# A Minibinder at the Strand Edge of Dynein Light Chain

A phenylalanine sits on a loop of arthropod dynein light chain, just beyond a β-strand that runs alongside a charged helix. This site is the target of a 64-residue minibinder. All structures and outcomes here are computed, so each statement about binding is a prediction from a modeled interface, not a measurement.

Target sequence: MSRPSTGGRPSTSGPRSGVDPADREKEILEGPKKIIHTYPLLRHSDMPEEMKSETMELVVTACEKHSNNNENAAKMIKEELDRKYGPSWHVVVGEGFGFEISHESKNMLYMFCGGNLGICVWKCS

Starting binder: MPEIFVMVTPPDSDKALKALIETLKKLFDPSEPESVEVTRDSENTLTVVLRYDGKTVHIRIILQ

Predicted structure:
């Protein structure tokens, strides 16, 4: 009888390592040395909630899909925002930029993806 | 050092382009840069170099 025993598997790496996602999340990081991190960090947005959620998902998807090509990430974000919400969106992707954009725009979002990558989008009429 | 990519719809006029560049200047630092250099790399790509006391910012603007 070669049924799956309890360990039938994962166990291998120490019962915990293959066991549950929560343990993995905890292990991920004690420090920035192991970047796992496409974790979005919203810094500011005046978008309505539904638009904000959709835009954050788009940004995360673009940054994950183009994790080594910030130009292509910016292109994907702009193309989709223009399509969904109309032109003309401005998209800035990079590290080390500050925030000075108008704060009262309802079409603005500023967030971080994967640690130090900043993304700022806004619609310019 | 920082490479910053800006994706925008082509401005309708030279005036609109200049306004975009003024907005980007404020995005990176509220102080005035010592110099602003704009170089056209192609019909759809500009490079803007902002020089401040102690740092230089390179921005690649793609007119999509």
């Amino acid at each position: 009888m070669s049924r799956p025993s309890t360990g039938g598997r994962p166990s291998t790496s120490g019962p915990r390592s293959g066991v549950d996602p929560a343990d993995r999340e905890k292990e991920i990081l004690e420090g920035p040395k192991k970047i796992i991190h496409t974790y979005p960090l919203l810094r500011h947005s005046d978008m309505p909630e539904e638009m904000k959620s959709e835009t954050m998902e788009l940004v995360v998807t673009a940054c994950e899909k183009h994790s080594n090509n910030n130009e292509n990430a910016a292109k994907m974000i702009k193309e989709e925002l223009d399509r969904k919400y109309g032109p003309s969106w401005h998209v800035v992707v990079g590290e080390g930029f500050g925030f000075e954009i108008s704060h009262e725009s309802k079409n603005m979002l500023y967030m971080f993806c994967g640690g130090n990558l900043g993304i700022c989008v806004w619609k310019c009429s | 050092m920082p490479e910053i990519f800006v994706m925008v719809t082509p401005p309708d006029s030279d005036k609109a382009l200049k306004a975009l560049i003024e907005t980007l200047k404020k995005l990176f630092d509220p102080s005035e840069p010592e110099s602003v250099e704009v170089t056209r790399d192609s019909e759809n790509t500009l490079t803007v170099v902002l020089r401040y006391d102690g740092k230089t910012v390179h921005i690649r603007i793609i007119l999509q």

The binder's first strand pairs with the target's strand, its F5 and M7 making backbone hydrogen bonds to target V93 and V91. Binder I4 and F28 meet the loop phenylalanine, F97. Each mutant is compared with the parent sequence, the best design up to that point.

## 1. L24Y, K26R, F28S

With L24Y, K26R and F28S in the binder's helix, computed binding goes down sharply. L24 and K26 only graze the target, whereas F28 rests against target F97. Serine may be too small and polar to replace that ring, but the mutant has no reliable pose to confirm it.

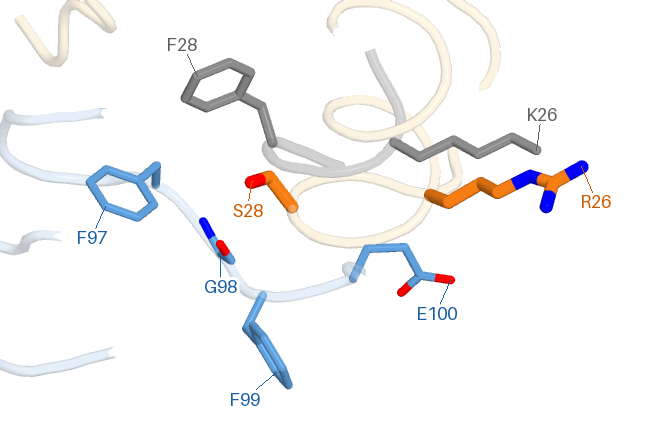
K26R and F28S, overlaid on the parent pose near target F97 and E100, with old side chains gray, new ones orange and target residues blue. Dashes in these pictures mark polar contacts in a single prediction; a bond that most other predictions lack is treated as absent in the text.

## 2. I4L, V8H, L27N

Combining I4L, V8H and L27N sends computed binding far down. In the parent sequence, strand residues I4 and V8 touch target F97 and H90, and helix residue L27 lies against target I101. Adding polarity to these contacts plausibly hurts, though the mutant cannot be placed with confidence.

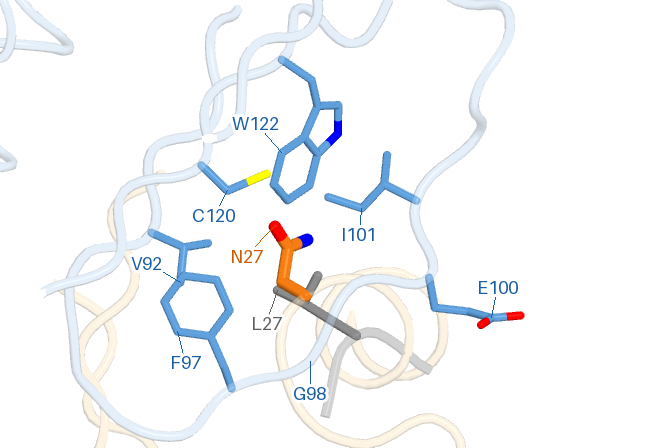
L27N, overlaid on the parent pose near target G98, I101 and W122.

## 3. I4F

Computed binding drops steeply with I4F alone, and no dependable pose emerges. Binder I4 shares target F97 with binder F28, so a larger side chain may be crowded among these particular neighbors.

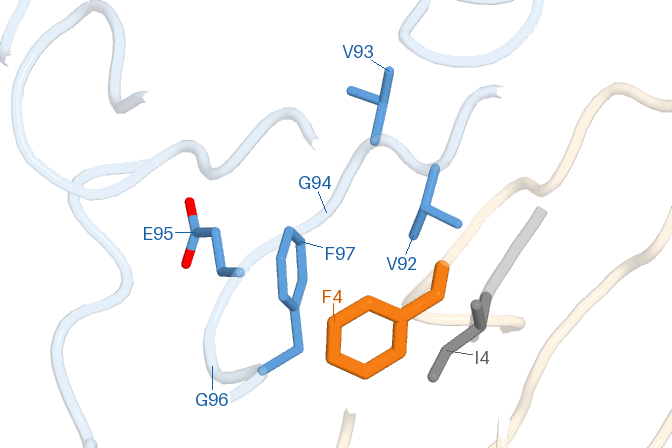
I4F beside the target stretch from V92 to F97.

## 4. M1P, M7V, I62L

M1P, M7V and I62L take computed binding far up, and this mutant becomes the parent sequence. Binder V7 keeps the backbone bond to target V91 and the contacts with A74, K75 and K78 on the target helix, giving up E71. On the binder's fourth strand, L62 touches target K75 as well as E71. Binder I4 gains target G94, while position 1 still has no steady partner.

Valine favors strands and may fit more neatly beside the helix, but its contribution is not isolated.

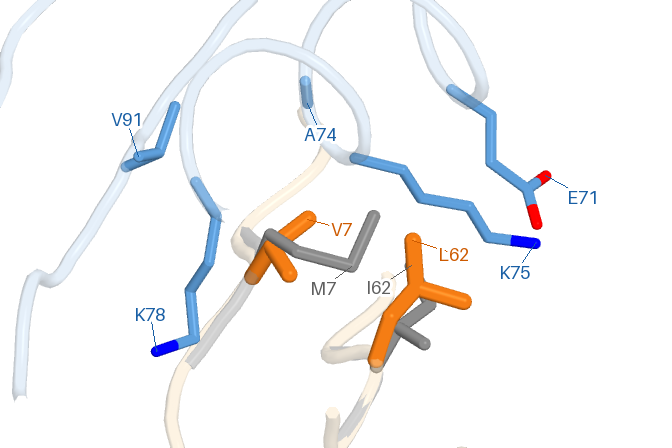
M7V and I62L with target E71, A74, K75, K78 and V91.

## 5. L20H

L20H, in the binder's helix, brings computed binding well down. Histidine meets target H90 more fully than leucine does, while binder I4 loses target G94. Partly burying a polar ring may cost more than the closer contact returns.

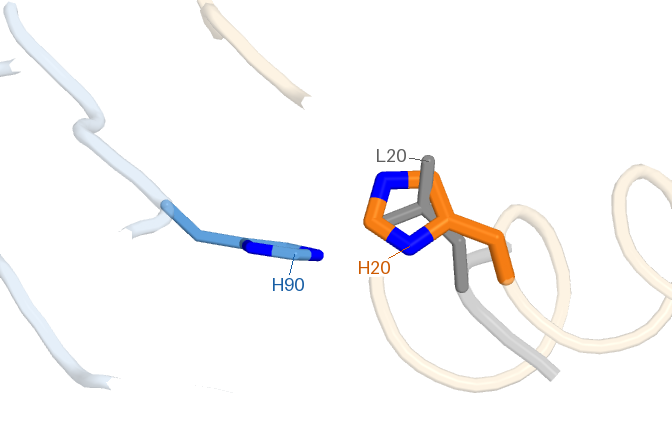
L20H next to target H90.

## 6. V6I, V7P, F28I

Computed binding falls heavily with V6I, V7P and F28I, leaving no trustworthy pose. The original residues engage target V92, V91 and F97, respectively. Proline is a likely cause, since it lacks the amide hydrogen used in strand pairing, although the other mutations may contribute.

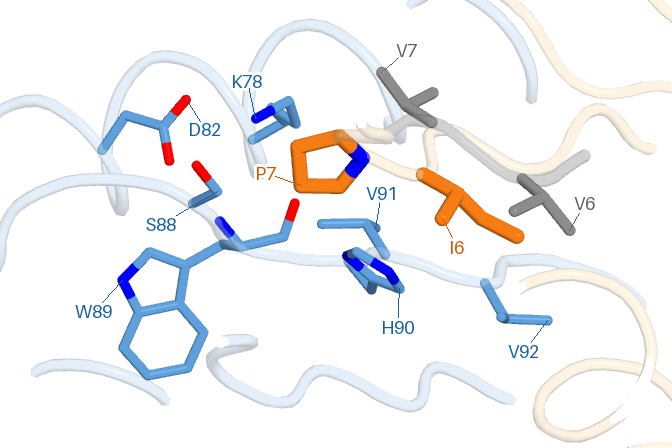
V7P and V6I, overlaid on the parent pose near target K78, H90, V91 and V92.

## 7. I4F, F5Y, F28L

With I4F, F5Y and F28L, computed binding goes up, and all three are carried forward. Binder F4 adds target V92, E95 and G96 to isoleucine's contacts with G94 and F97. Binder Y5 and L28 preserve their predecessors' contacts, and binder L27 gains target C120.

The same I4F is strongly disfavored in mutant 3, so context matters. The smaller L28 may make room for the ring, but Y5 and the mutations inherited from mutant 4 could also be responsible.

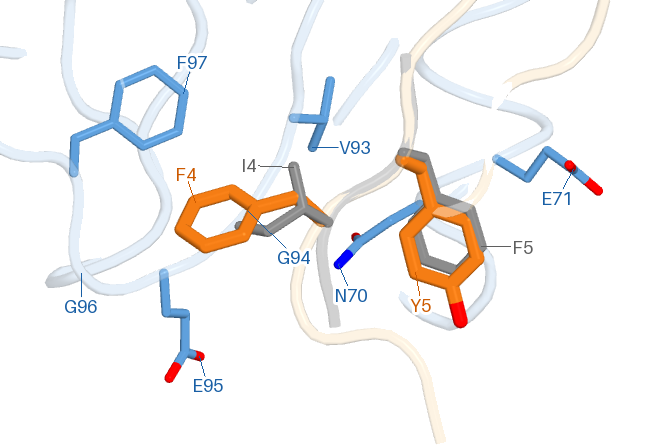
F5Y and I4F with target N70, E71 and V93 through F97.

## 8. V8Y, K26Y, D29Q

V8Y, K26Y and D29Q push computed binding far down, with no reliable placement. In the parent sequence, V8 lies against target H90, K26 brushes target E104, and loop residue D29 has no lasting contact. Tyrosine may be too bulky at position 8, though the cause is unresolved.

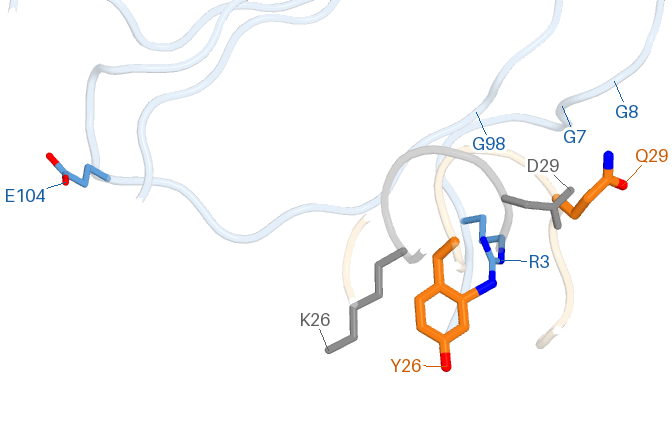
K26Y and D29Q with target R3, G98 and E104.

## 9. D41V

Computed binding goes up with D41V, which joins the parent sequence. Neither residue at this second-strand position steadily touches the target, and binder Q64 merely shifts from target K75 to K78. The contacts do not explain the gain; valine may stabilize the binder's own sheet.

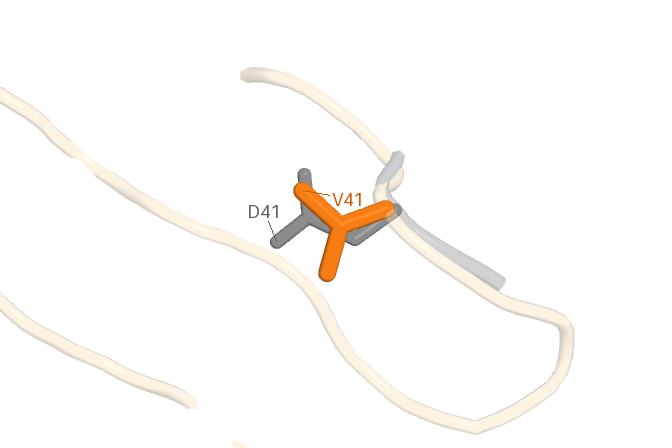
D41V, with no target residue near enough to draw.

## 10. V8T

V8T leaves computed binding essentially level and is not retained. Threonine replaces valine's nonpolar contact with a hydrogen bond to target H90. Binder L20 also settles against H90, and binder L27 gains a backbone bond to target G98. The similar small, branched shape probably explains the tolerance.

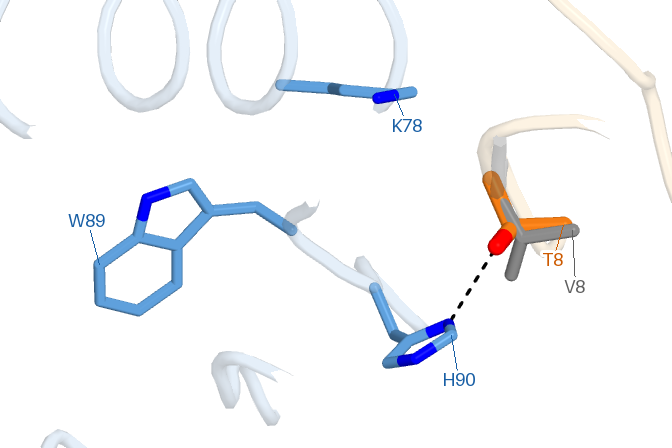
V8T with target K78, W89 and H90.

## 11. Y5W, V7F, L62W

Y5W, V7F and L62W drive computed binding steeply down. All three positions face the target helix in the parent sequence, contacting residues from N70 to K78. Larger rings may overfill this space, but no convincing pose is available to show it.

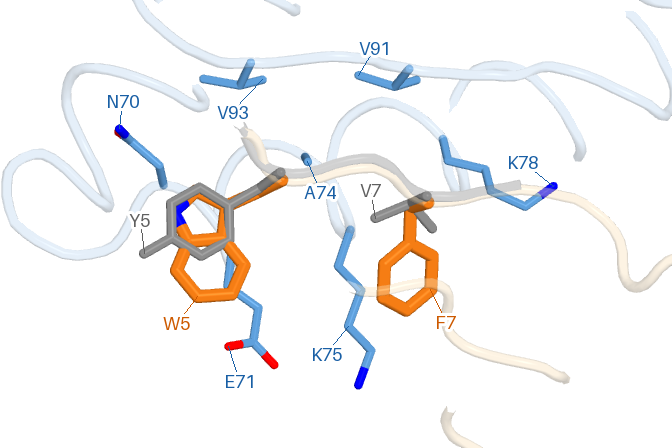
V7F and Y5W with target N70, E71, A74, K75 and K78.

## 12. F4I, V7F, R60P

A large fall in computed binding follows F4I, V7F and R60P, and the pose is uncertain. The mutant removes the ring lying along the target loop, enlarges position 7, and forfeits binder R60's salt bridge to target E71. Proline may also distort the binder's fourth strand.

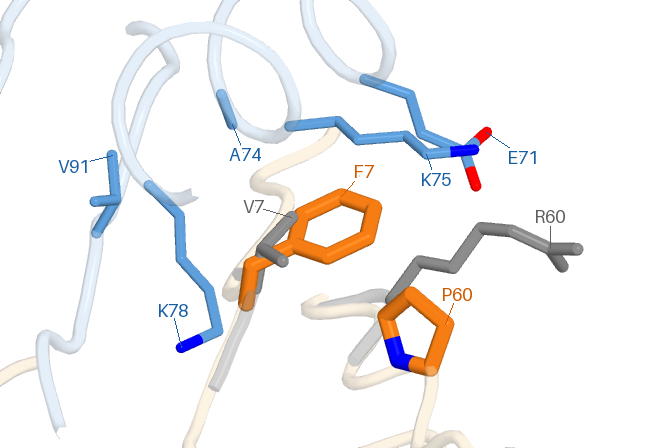
V7F and R60P with target E71, A74, K75 and K78.

## 13. F4S, V7Y, T23L

Computed binding goes far down with F4S, V7Y and T23L, and no credible pose results. Serine is unlikely to cover the target loop as binder F4 does, and tyrosine may crowd the target helix. The effect of replacing binder T23, which contacts target W122, cannot be separated.

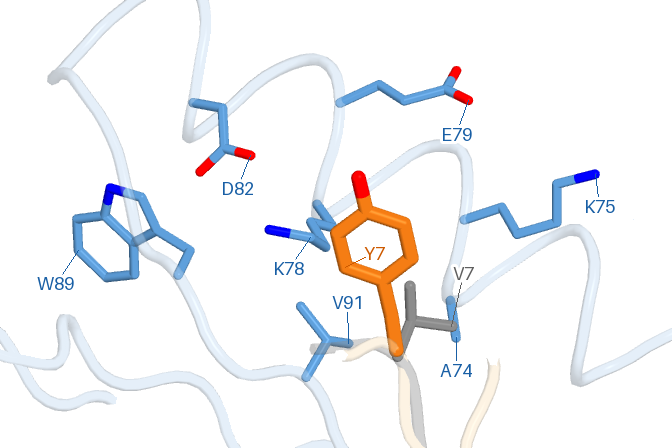
V7Y, overlaid on the parent pose near target A74, K75, K78 and V91.

## 14. L28E

L28E by itself takes computed binding sharply down. Leucine contacts target F97 and makes a backbone bond to G98, whereas glutamate only skims target G96 and G98. Binder L27 gains a backbone bond to G98 but loses target C120 and W122. A charge here appears to unseat the binder's helix from a nonpolar patch.

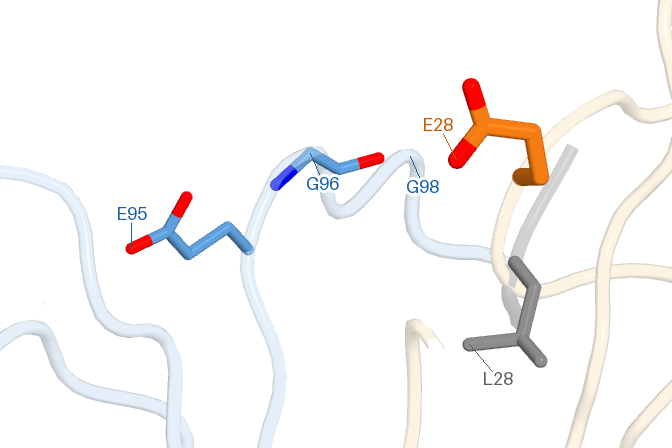
L28E near target E95, G96 and G98, with the parent overlaid on the new pose.

## 15. Y5S, V8D, L62R

With Y5S, V8D and L62R, computed binding plunges and the binder has no secure placement. Serine removes the ring that meets target N70 and E71, aspartate brings charge to the contact with target H90, and arginine may repel target K75. Any of these could matter.

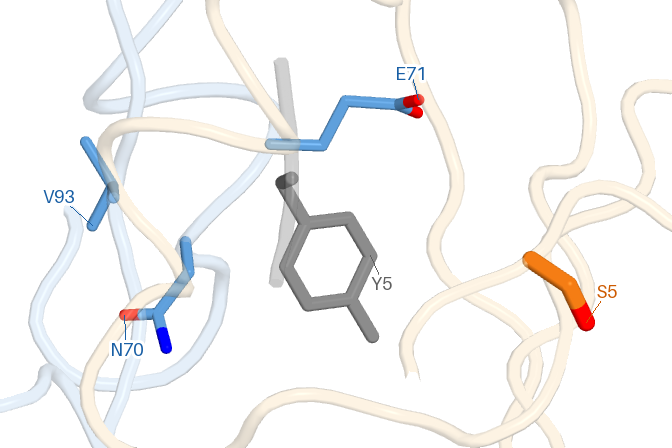
Y5S, overlaid on the parent pose near target N70, E71 and V93.

## 16. L20N, L24Y, L62K

L20N, L24Y and L62K move computed binding down by a wide margin. Binder N20 still grazes target H90, Y24 now hydrogen-bonds to H90 and presses on target W122, and K62 trades target K75 for E71. Meanwhile, binder E3 loses its backbone bond to target E95, and binder L28 loses target F97. These losses may outweigh the new contacts.

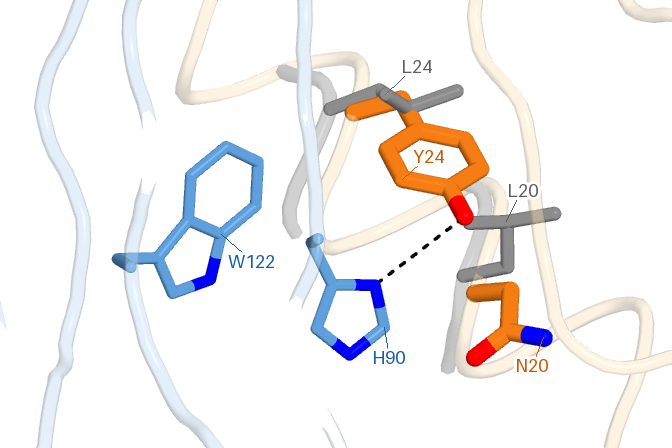
L24Y and L20N near target H90 and W122, with the parent overlaid on the new pose.

## What the target asks of a binder

The best design is mutant 9, carrying M1P, I4F, F5Y, M7V, F28L, D41V and I62L. Its computed binding is far above that of the starting binder, and its interface is confidently modeled.

Final binder: PPEFYVVVTPPDSDKALKALIETLKKLLDPSEPESVEVTRVSENTLTVVLRYDGKTVHIRILLQ

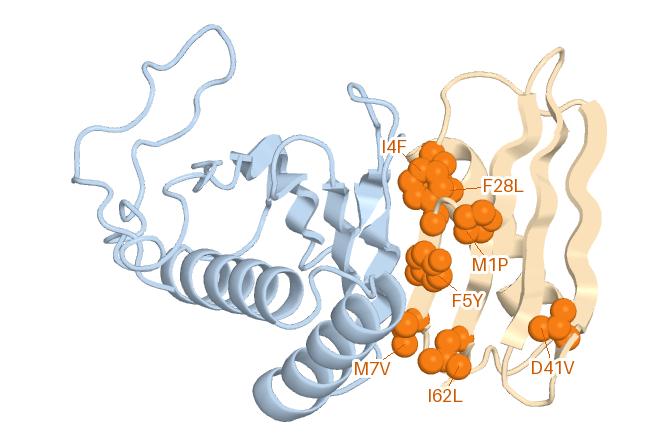
The final complex, with the target pale blue, the binder pale orange and side chains that differ from the start as orange spheres.

The predictions favor a binder strand that pairs with target V93 and V91 through positions 5 and 7, with phenylalanine or tyrosine at 5, a compact valine at 7, and valine or threonine at 8. Around target F97, they favor phenylalanine at 4 in the company of leucine at 28, while binder L27 covers target I101, C120 and W122. Along the target helix, binder R60, L62 and Q64 supply a salt bridge, a nonpolar contact and a hydrogen bond. Away from the interface, valine is preferred to aspartate at 41.

The predictions disfavor glutamate at binder position 28, histidine at 20, and phenylalanine at 4 in the otherwise unchanged starting binder. On the weaker evidence of combined mutations, they also argue against proline in the interface strands, aromatic residues at 7, and bulk or charge at 8.